The binder covered a surface of an F-box domain-containing protein from Cercospora made up largely of loops and strands, with exposed hydrophobic side chains beside polar and charged groups. The starting design was a 75-residue helical minibinder.

Target sequence: MTNKGSGNAATGASSAQDALSLHDLDQQKPPLLRLPRELRDQILGYLFAHSPPRPILGCRLPVTMHTCQQLREETAQLYYPKKTWICLSHDLDRLATAFDPQHKQYLYAVSYAFYMFKVATPQDAILQADHLDKRHGLEKGTIWVRCLKQNGGMRSYNALGTAVD

Starting design: MEEVERRIRREFREIVRLAARSVDKAEEALHRLVQRELAEGKEAGEEAEVRRLLYRVYRENPKELGRNVLRALAQ

This is the structural model for those sequences.
């Protein structure tokens, strides 16, 4: 009795064949998932390190968000905090429906651009930022609202009263 | 009110074009436009009408402003 490739029976499941089978299953993973998490974080962190402000809606997401659920979540944890995001005020209603609600917790800074109809003073900006944080279920201080300075130029305020030019 | 609307629409178009070069400068210009027109409307007893007009003009061209912001941020 000769099996050409006699490992077809139980020897395909032997410890030597188990190691090859486990290796084959590991090779079915996306290539990034074969790396230790620390290396994946370094690679993804490098990819996102130098990003200008971007619109929170309507921009293309990193390819790694479309690969599998694990990479989607790992990518989101590194991608969203690395940037200041811009939400145009006419997109306000769409933010509630178009942004993945599971990723809202990763938004550390969102600037509401062109939000002037309720903002005349720095105190208005602070109060509106607080309102918007609450309306969207974001941590206090996430949204920044801009106010015209007396001498020209814009200053941004969050709900904590922090100010940046 | 027709002259006010014509002025607002002209300045808004300039602001939309400016947004392709600088989001910050366009936002500043829009804030100035809104503050000036509301103040003038208040003195003329027309603040509510001017506010509705400004809002309407802002909402009529959301795609063009959005496209220009994307262009400026891609620099």
């Amino acid at each position: 009795m000769t099996n050409k490739g006699s490992g077809n029976a139980a020897t395909g499941a032997s410890s030597a064949q188990d190691a090859l089978s486990l290796h084959d299953l590991d090779q079915q993973k996306p290539p990034l998932l074969r790396l230790p998490r620390e290396l994946r974080d370094q690679i993804l962190g490098y990819l996102f390190a130098h990003s200008p402000p971007r619109p929170i809606l309507g921009c293309r997401l990193p390819v790694t968000m479309h690969t599998c659920q694990q990479l989607r979540e790992e990518t989101a944890q590194l991608y969203y905090p690395k940037k200041t995001w811009i939400c145009l005020s006419h997109d306000l209603d769409r933010l509630a429906t178009a942004f993945d609600p599971q990723h809202k917790q990763y938004l550390y800074a969102v600037s509401y651009a062109f939000y002037m109809f309720k903002v005349a003073t720095p105190q208005d900006a602070i109060l509106q930022a607080d309102h918007l944080d609450k309306r969207h279920g974001l941590e206090k201080g996430t949204i920044w609202v801009r106010c015209l300075k007396q001498n020209g130029g814009m200053r941004s305020y969050n709900a904590l009263g922090t100010a940046v030019d | 009110m027709e002259e006010v609307e014509r002025r607002i629409r002209r300045e808004f178009r300039e602001i939309v074009r400016l947004a392709a070069r600088s989001v910050d400068k366009a936002e500043e210009a829009l804030h100035r436009l809104v503050q000036r027109e509301l103040a003038e409307g208040k003195e003329a007893g027309e603040e509510a009408e001017v506010r509705r007009l400004l809002y309407r003009v802002y909402r009529e061209n959301p795609k063009e402003l959005g496209r220009n912001v994307l262009r400026a941020l891609a620099q």

Binder helix 2 lay across target Phe114 and Met116 and extended to target Arg146, Leu148 and Met154. Helix 3 ran from target Phe117 past His90 and Leu88 to Pro55. All structures and binding effects came from a prediction model and are at best plausible estimates, since nothing was measured.

Each mutant was built on and compared with the template, the best design up to that point. Residues belong to the binder unless assigned to the target.

## Mutant 1

Against the template, p.Glu27Lys + p.Glu28Asp + p.Arg59Leu was predicted to bind far worse. The mutant could not be placed reliably on the target. In helix 2, Glu27 had formed a salt bridge with target Arg146, and Glu28 a hydrogen bond to the target Gly153 backbone, whereas Arg59 only grazed target His90. Lysine facing arginine was a plausible source of repulsion, although the substitutions were not separated.

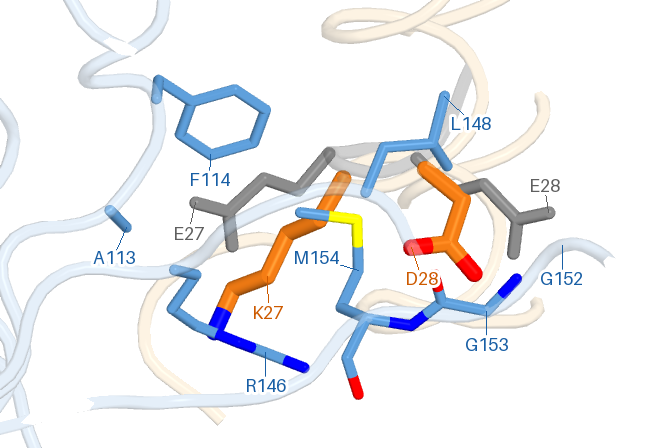
p.Glu27Lys and p.Glu28Asp are overlaid on the template pose near target Phe114, Arg146 and Gly153, with old side chains gray, new ones orange and target residues blue. These views use one predicted model apiece and draw its polar contacts as dashes; the text follows the consensus of the predictions, so the two can differ.

## Mutant 2

The binder with p.Tyr55Phe + p.Val69Thr, both in helix 3, matched the template in predicted binding and was not carried forward. Phe55 lay against target Phe117 as tyrosine had, suggesting that the hydroxyl was dispensable. The more polar Thr69 kept contact with target Leu88 but lost target Phe114.

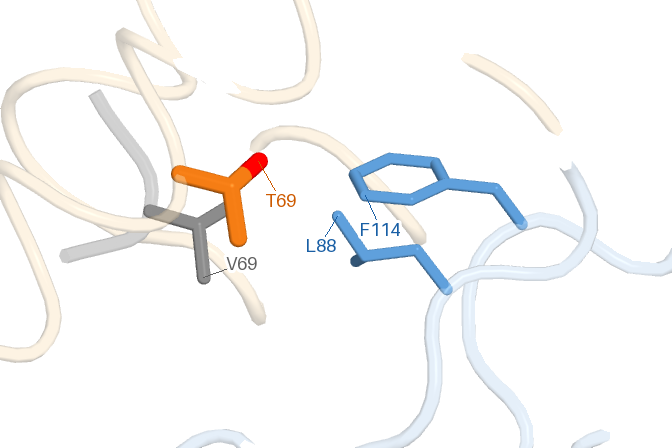
p.Val69Thr is shown with target Leu88 and Phe114.

## Mutant 3

For target binding, p.Arg51Lys + p.Tyr55Leu + p.Leu70Phe was predicted to be highly detrimental. No dependable complex emerged. In the template's helix 3, Arg51 hydrogen-bonded to the backbone of target Phe117, Tyr55 rested against that residue, and Leu70 met target Pro55. Lysine may have failed to reproduce the arginine's bond, but the cause remained unresolved.

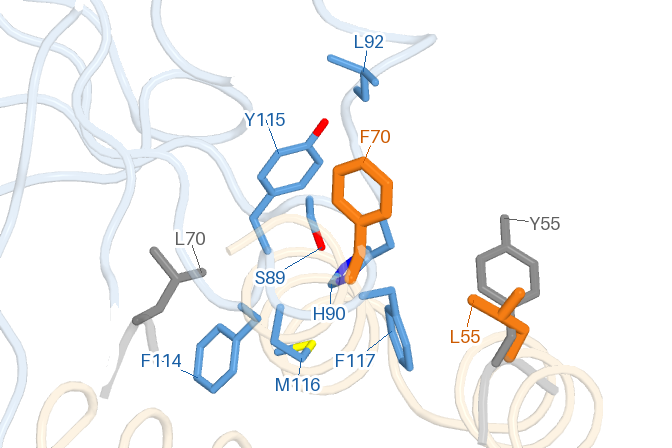
p.Leu70Phe and p.Tyr55Leu are overlaid on the template pose with target His90, Phe114, Met116 and Phe117.

## Mutant 4

The computed effect of p.His31Gln + p.Leu54Phe + p.Pro62Tyr was inconsequential, and the template stayed. Gln31 kept target Leu148 but exchanged packing on target Met116 and Met154 for a hydrogen bond to the target Tyr115 backbone. Phe54 met target Met116 rather than Phe117, and Tyr62 lost proline's hold on target His90. Gains and losses may have cancelled.

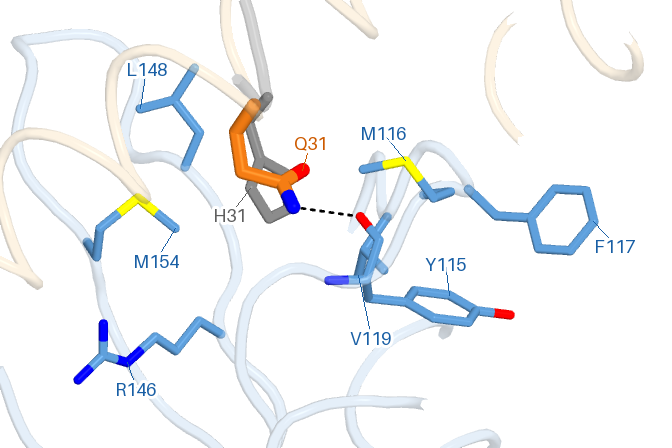
p.His31Gln is shown with target Tyr115, Met116, Leu148 and Met154.

## Mutant 5

In the p.Leu30Gln + p.Arg51Tyr mutant, predicted recognition of the target was far poorer than in the template. Its binding mode was uncertain. Leu30 in helix 2 had covered target Phe114 and Met116, a hydrophobic patch probably ill suited to a polar amide. Arg51, with its bond to the target Phe117 backbone, was also replaced again, so either change could have been responsible.

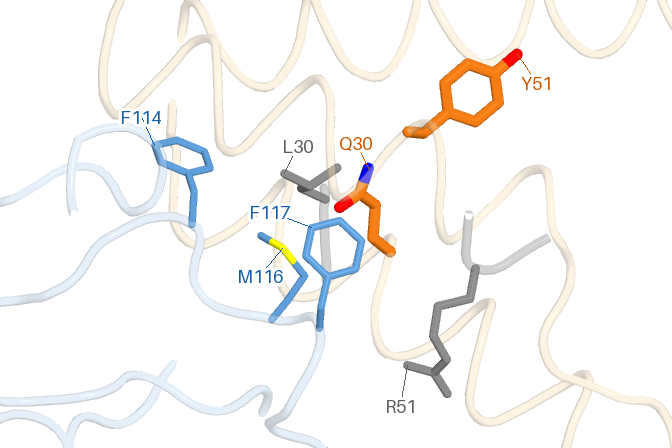
p.Leu30Gln and p.Arg51Tyr are overlaid on the template pose with target Phe114, Met116 and Phe117.

## Mutant 6

Relative to the template, p.Asp24Glu + p.Gln35Asn was predicted to bind better, and it became the new template. The substituted helix 2 residues did not explain this: Glu24 lost aspartate's salt bridge with target Arg146, and Asn35, like glutamine, only brushed the target. Elsewhere, His31 left target Met116 and gained packing and a hydrogen bond with target Tyr115, while Tyr55 moved from target Phe117 to Met116. A small repositioning of the binder may have helped.

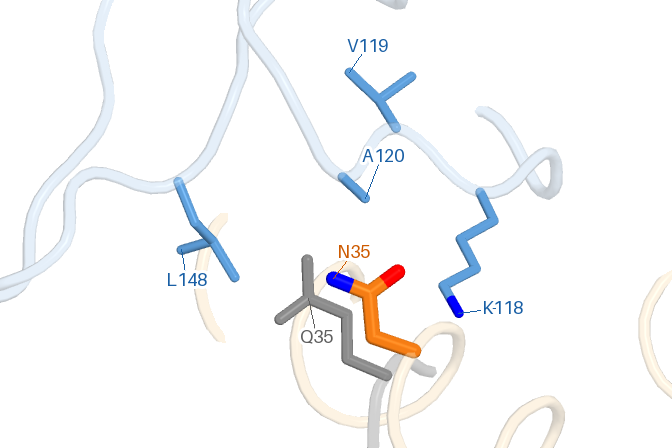
p.Gln35Asn is shown with target Lys118, Val119, Ala120 and Leu148.

## Mutant 7

The binder with p.Glu27Asp + p.Leu70Tyr was comparable to the template in modelled binding and was not retained. Asp27 preserved the salt bridge with target Arg146 and the hydrogen bond to the target Phe114 backbone, so a shorter acid appeared sufficient. Tyr70 contacted target Cys59 instead of Pro55, and His31 lost target Tyr115.

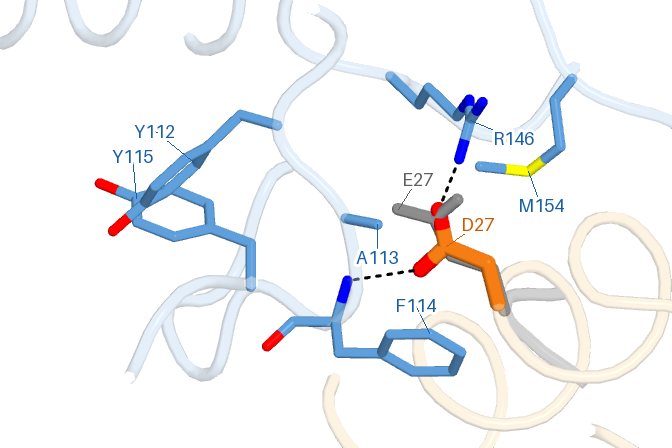
p.Glu27Asp is shown with target Ala113, Phe114 and Arg146.

## Mutant 8

As far as binding the target went, p.Glu28Ala + p.Val69Ile + p.Leu73Phe was predicted to be detrimental. Ala28 kept only target Met154, losing target Leu148 and the bond to the target Gly153 backbone. Ile69 reproduced valine's contacts. At the end of helix 3, Phe73 kept target Ile86 but exchanged target Arg54 and Pro55 for Pro53. The changes at positions 28 and 73 were thus the likelier causes.

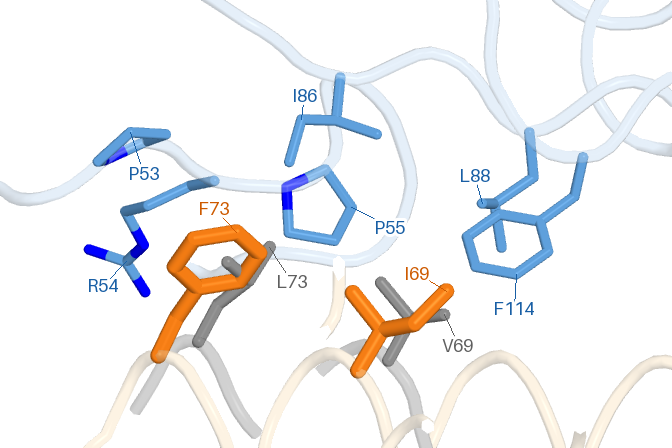
p.Leu73Phe and p.Val69Ile are shown with target Pro53, Pro55, Ile86, Leu88 and Phe114.

## Mutant 9

For p.Glu28Leu + p.Pro62Gly + p.Leu65Phe, the computed verdict was strongly unfavorable. The model found no convincing bound arrangement. A leucine side chain cannot supply Glu28's hydrogen bond to target Gly153, glycine removed the ring that met target His90, and Phe65 may have crowded target Phe114, where leucine had fitted. Any of these could have contributed.

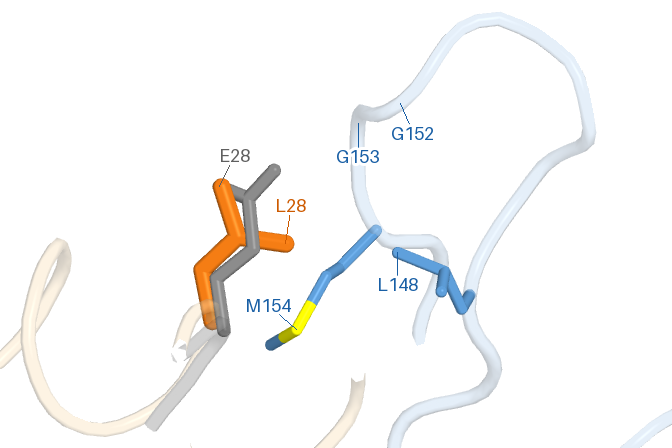
p.Glu28Leu is shown with target Leu148, Gly152, Gly153 and Met154.

## Mutant 10

In the p.Glu27Asp + p.Asn35Gln + p.Tyr55Glu mutant, predicted recognition was about equal to that of the template, which was kept. Asp27 again maintained the bonds to target Arg146 and Phe114, and Gln35 remained peripheral. Glu55 scarcely reached target Met116, against which tyrosine had packed, suggesting that position 55 did not need an aromatic ring.

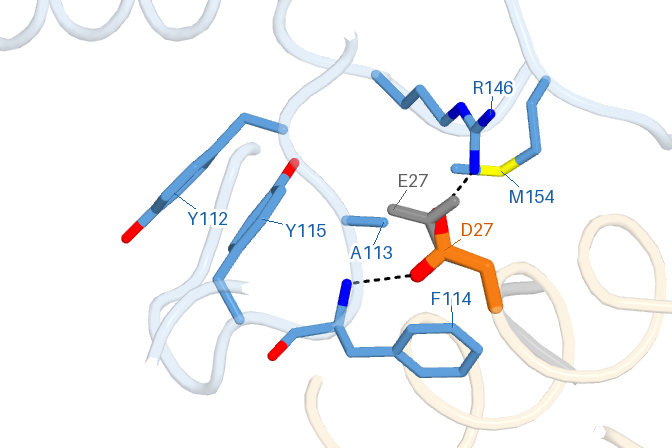
p.Glu27Asp is shown with target Ala113, Phe114, Tyr115 and Arg146.

## Mutant 11

Compared with the template, p.His31Phe + p.Arg32Glu + p.Pro62Gln was predicted to be equivalent and was not adopted. Phe31 gave up the hydrogen bond to target Tyr115 but added target Met116, Val119 and Cys147, perhaps compensating through hydrophobic packing. Glu32 still lay against target Leu148 despite the charge reversal, and Gln62 still met target His90.

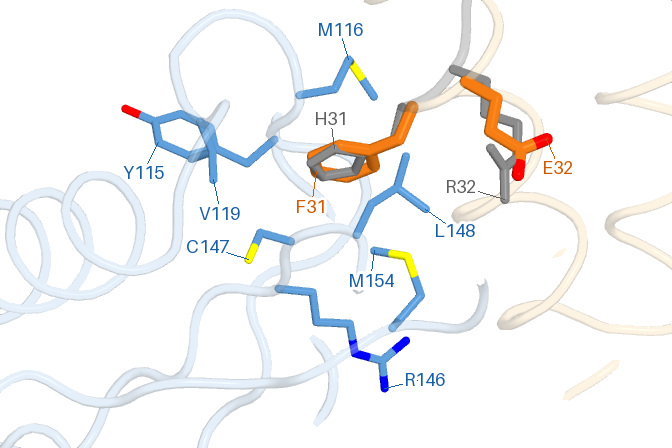
p.His31Phe and p.Arg32Glu are shown with target Tyr115, Met116, Val119, Cys147 and Leu148.

## Mutant 12

The binder with p.His31Gln + p.Pro62Tyr + p.Leu70Tyr was a stronger predicted hit than the template and replaced it. Gln31 kept the hydrogen bond to target Tyr115 and added bonds to the backbone of target Arg146 and Leu148, as suits an amide that both donates and accepts. Tyr62 and Tyr70 maintained contact with target His90 and Pro55, respectively. Elsewhere, Phe12 reached target Met116 and Asn35 bonded to the target Val119 backbone, while Glu27 and Tyr58 lost their bonds to the target Phe114 backbone. Each substitution had appeared in a neutral mutant (4 or 7), so the gain probably depended on context.

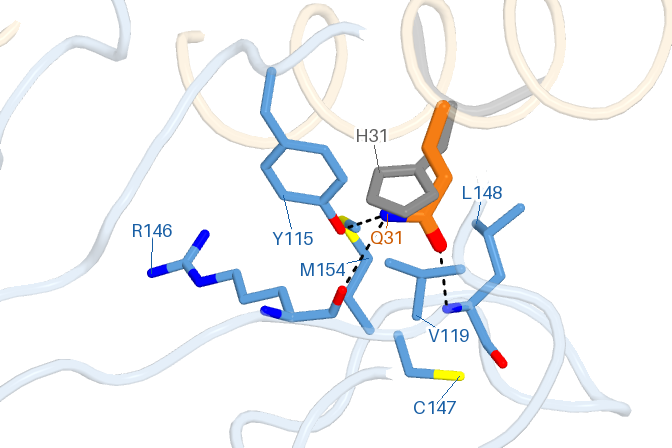
p.His31Gln is shown with target Tyr115, Arg146, Cys147, Leu148 and Met154.

## Mutant 13

With respect to binding, p.Glu28Asn + p.Leu30Asn + p.Leu38Ile, all in helix 2, was predicted to be severely detrimental. The complex could not be modelled with confidence. As in mutant 5, an amide replaced the leucine covering target Phe114 and Met116, consistent with a need for hydrophobic packing there. However, Glu28's bond to target Gly153 and Leu38's contact with target Lys118 were also at stake.

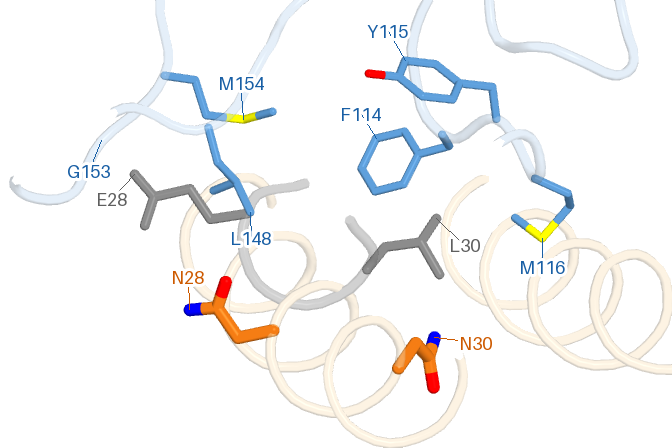
p.Glu28Asn and p.Leu30Asn are overlaid on the template pose with target Phe114, Met116, Gly153 and Met154.

## Mutant 14

The computed effect of p.Leu54Tyr + p.Leu65Thr + p.Gly66Leu was a large loss of binding. Contacts nevertheless grew along helix 3: Tyr54 settled against target Met116, Leu66 reached target Pro55 and Leu88, and Thr65 still met target Phe114. Elsewhere, Val23 lost target Phe114, and Phe12 and Leu30 lost target Met116. The added bulk may have levered the other helices off this patch, or threonine may have covered it less well.

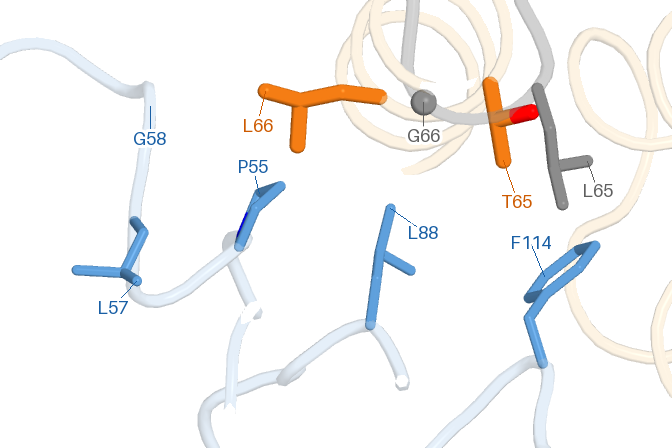
p.Gly66Leu and p.Leu65Thr are shown with target Pro55, Leu88 and Phe114.

## Mutant 15

In the p.Glu27Asp + p.Val34Glu mutant, predicted recognition was far below that of the template. No reliable placement was obtained. Asp27 had kept the salt bridge with target Arg146 in mutants 7 and 10, so suspicion fell on Glu34, which put a charge where valine in helix 2 had lain against hydrophobic target Met116.

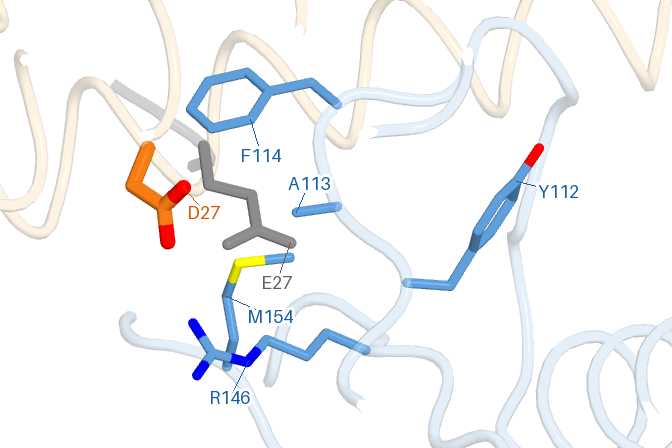
p.Glu27Asp is overlaid on the template pose with target Ala113, Phe114 and Arg146.

## Mutant 16

Against the template, p.Glu24Asp + p.Glu27Asp + p.Asn35Gln was predicted to bind better, and it became the template. Positions 24 and 35 had reverted to their starting residues. Asp24 restored a salt bridge with target Arg146, while Asp27 kept its own, left target Met154 and regained the bond to the target Phe114 backbone. Gln35 still bonded to the target Val119 backbone and now packed there rather than on target Lys118. Tyr70 gained a bond to the target Gly58 backbone. Paired aspartates plausibly suited the arginine, although mutant 6 had improved without Asp24 and no substitution was tested alone.

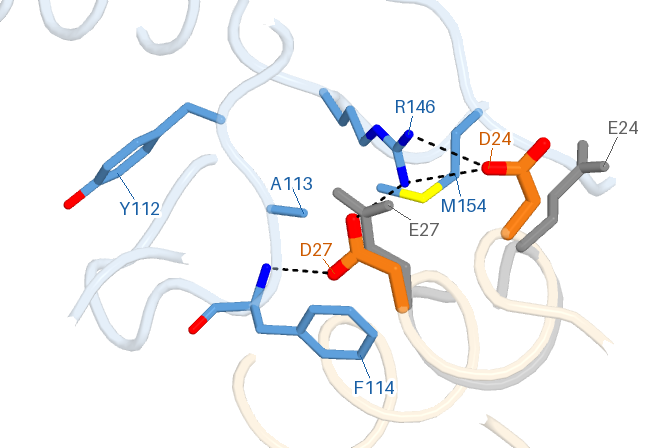
p.Glu27Asp and p.Glu24Asp are shown with target Ala113, Phe114, Arg146 and Met154.

## Mutant 17

The binder with p.Phe12Trp + p.Ala26Leu + p.Leu73Met was a far weaker predicted hit than the template. Trp12 in helix 1 still met target Met116, and Leu26 in helix 2 still met target Phe114. Met73 lost target Pro53, and Tyr70 lost its bond to target Gly58. These modest changes did not account for so large a drop, though the bigger side chains may have caused crowding.

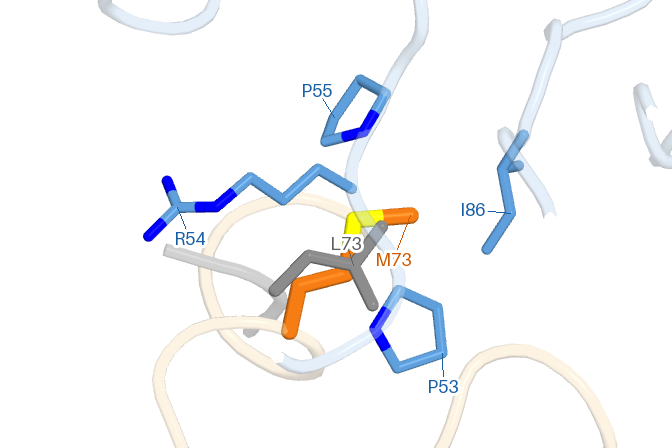
p.Leu73Met is shown with target Pro53, Arg54, Pro55 and Ile86.

## Final design

Mutant 16 was the best design overall, with a confidently modelled interface and far better predicted binding than the starting design. Its net changes were p.Glu27Asp + p.His31Gln + p.Pro62Tyr + p.Leu70Tyr.

Final sequence: MEEVERRIRREFREIVRLAARSVDKADEALQRLVQRELAEGKEAGEEAEVRRLLYRVYRENYKELGRNVYRALAQ

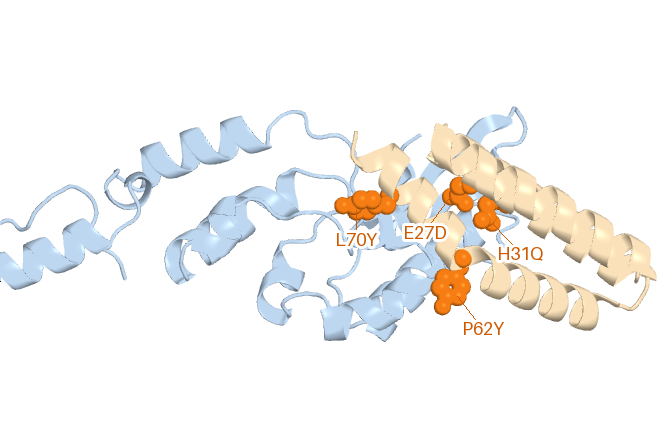
The final complex is shown with the target pale blue, the binder pale orange and side chains that differ from the start as orange spheres.

## Preferences of the target

Because substitutions were always combined, preferences at single positions remained inferences. The predictions favored close hydrophobic cover of target Phe114 and Met116, supplied by Phe12, Val23, Ala26, Leu30, Val34 and Leu65, with Val69 and Leu73 extending it toward target Leu88, Ile86 and Pro55.

Around this core, they favored acids at positions 24 and 27 facing target Arg146, Glu28 for the target Gly153 backbone, and amides at positions 31 and 35 for exposed backbone groups. Tyr58 and Tyr62 engaged target His90, and Tyr70 reached the target loop at Pro55 and Gly58. Positions 32, 55 and 62 accepted varied side chains.

The predictions argued against a positive charge at position 27, polar or charged residues at 30 and 34, and added bulk at 12, 26 or 66. Every mutant that replaced Glu28, Arg51, Leu65 or Leu73 also fared worse, so the predictions favored leaving these residues in place.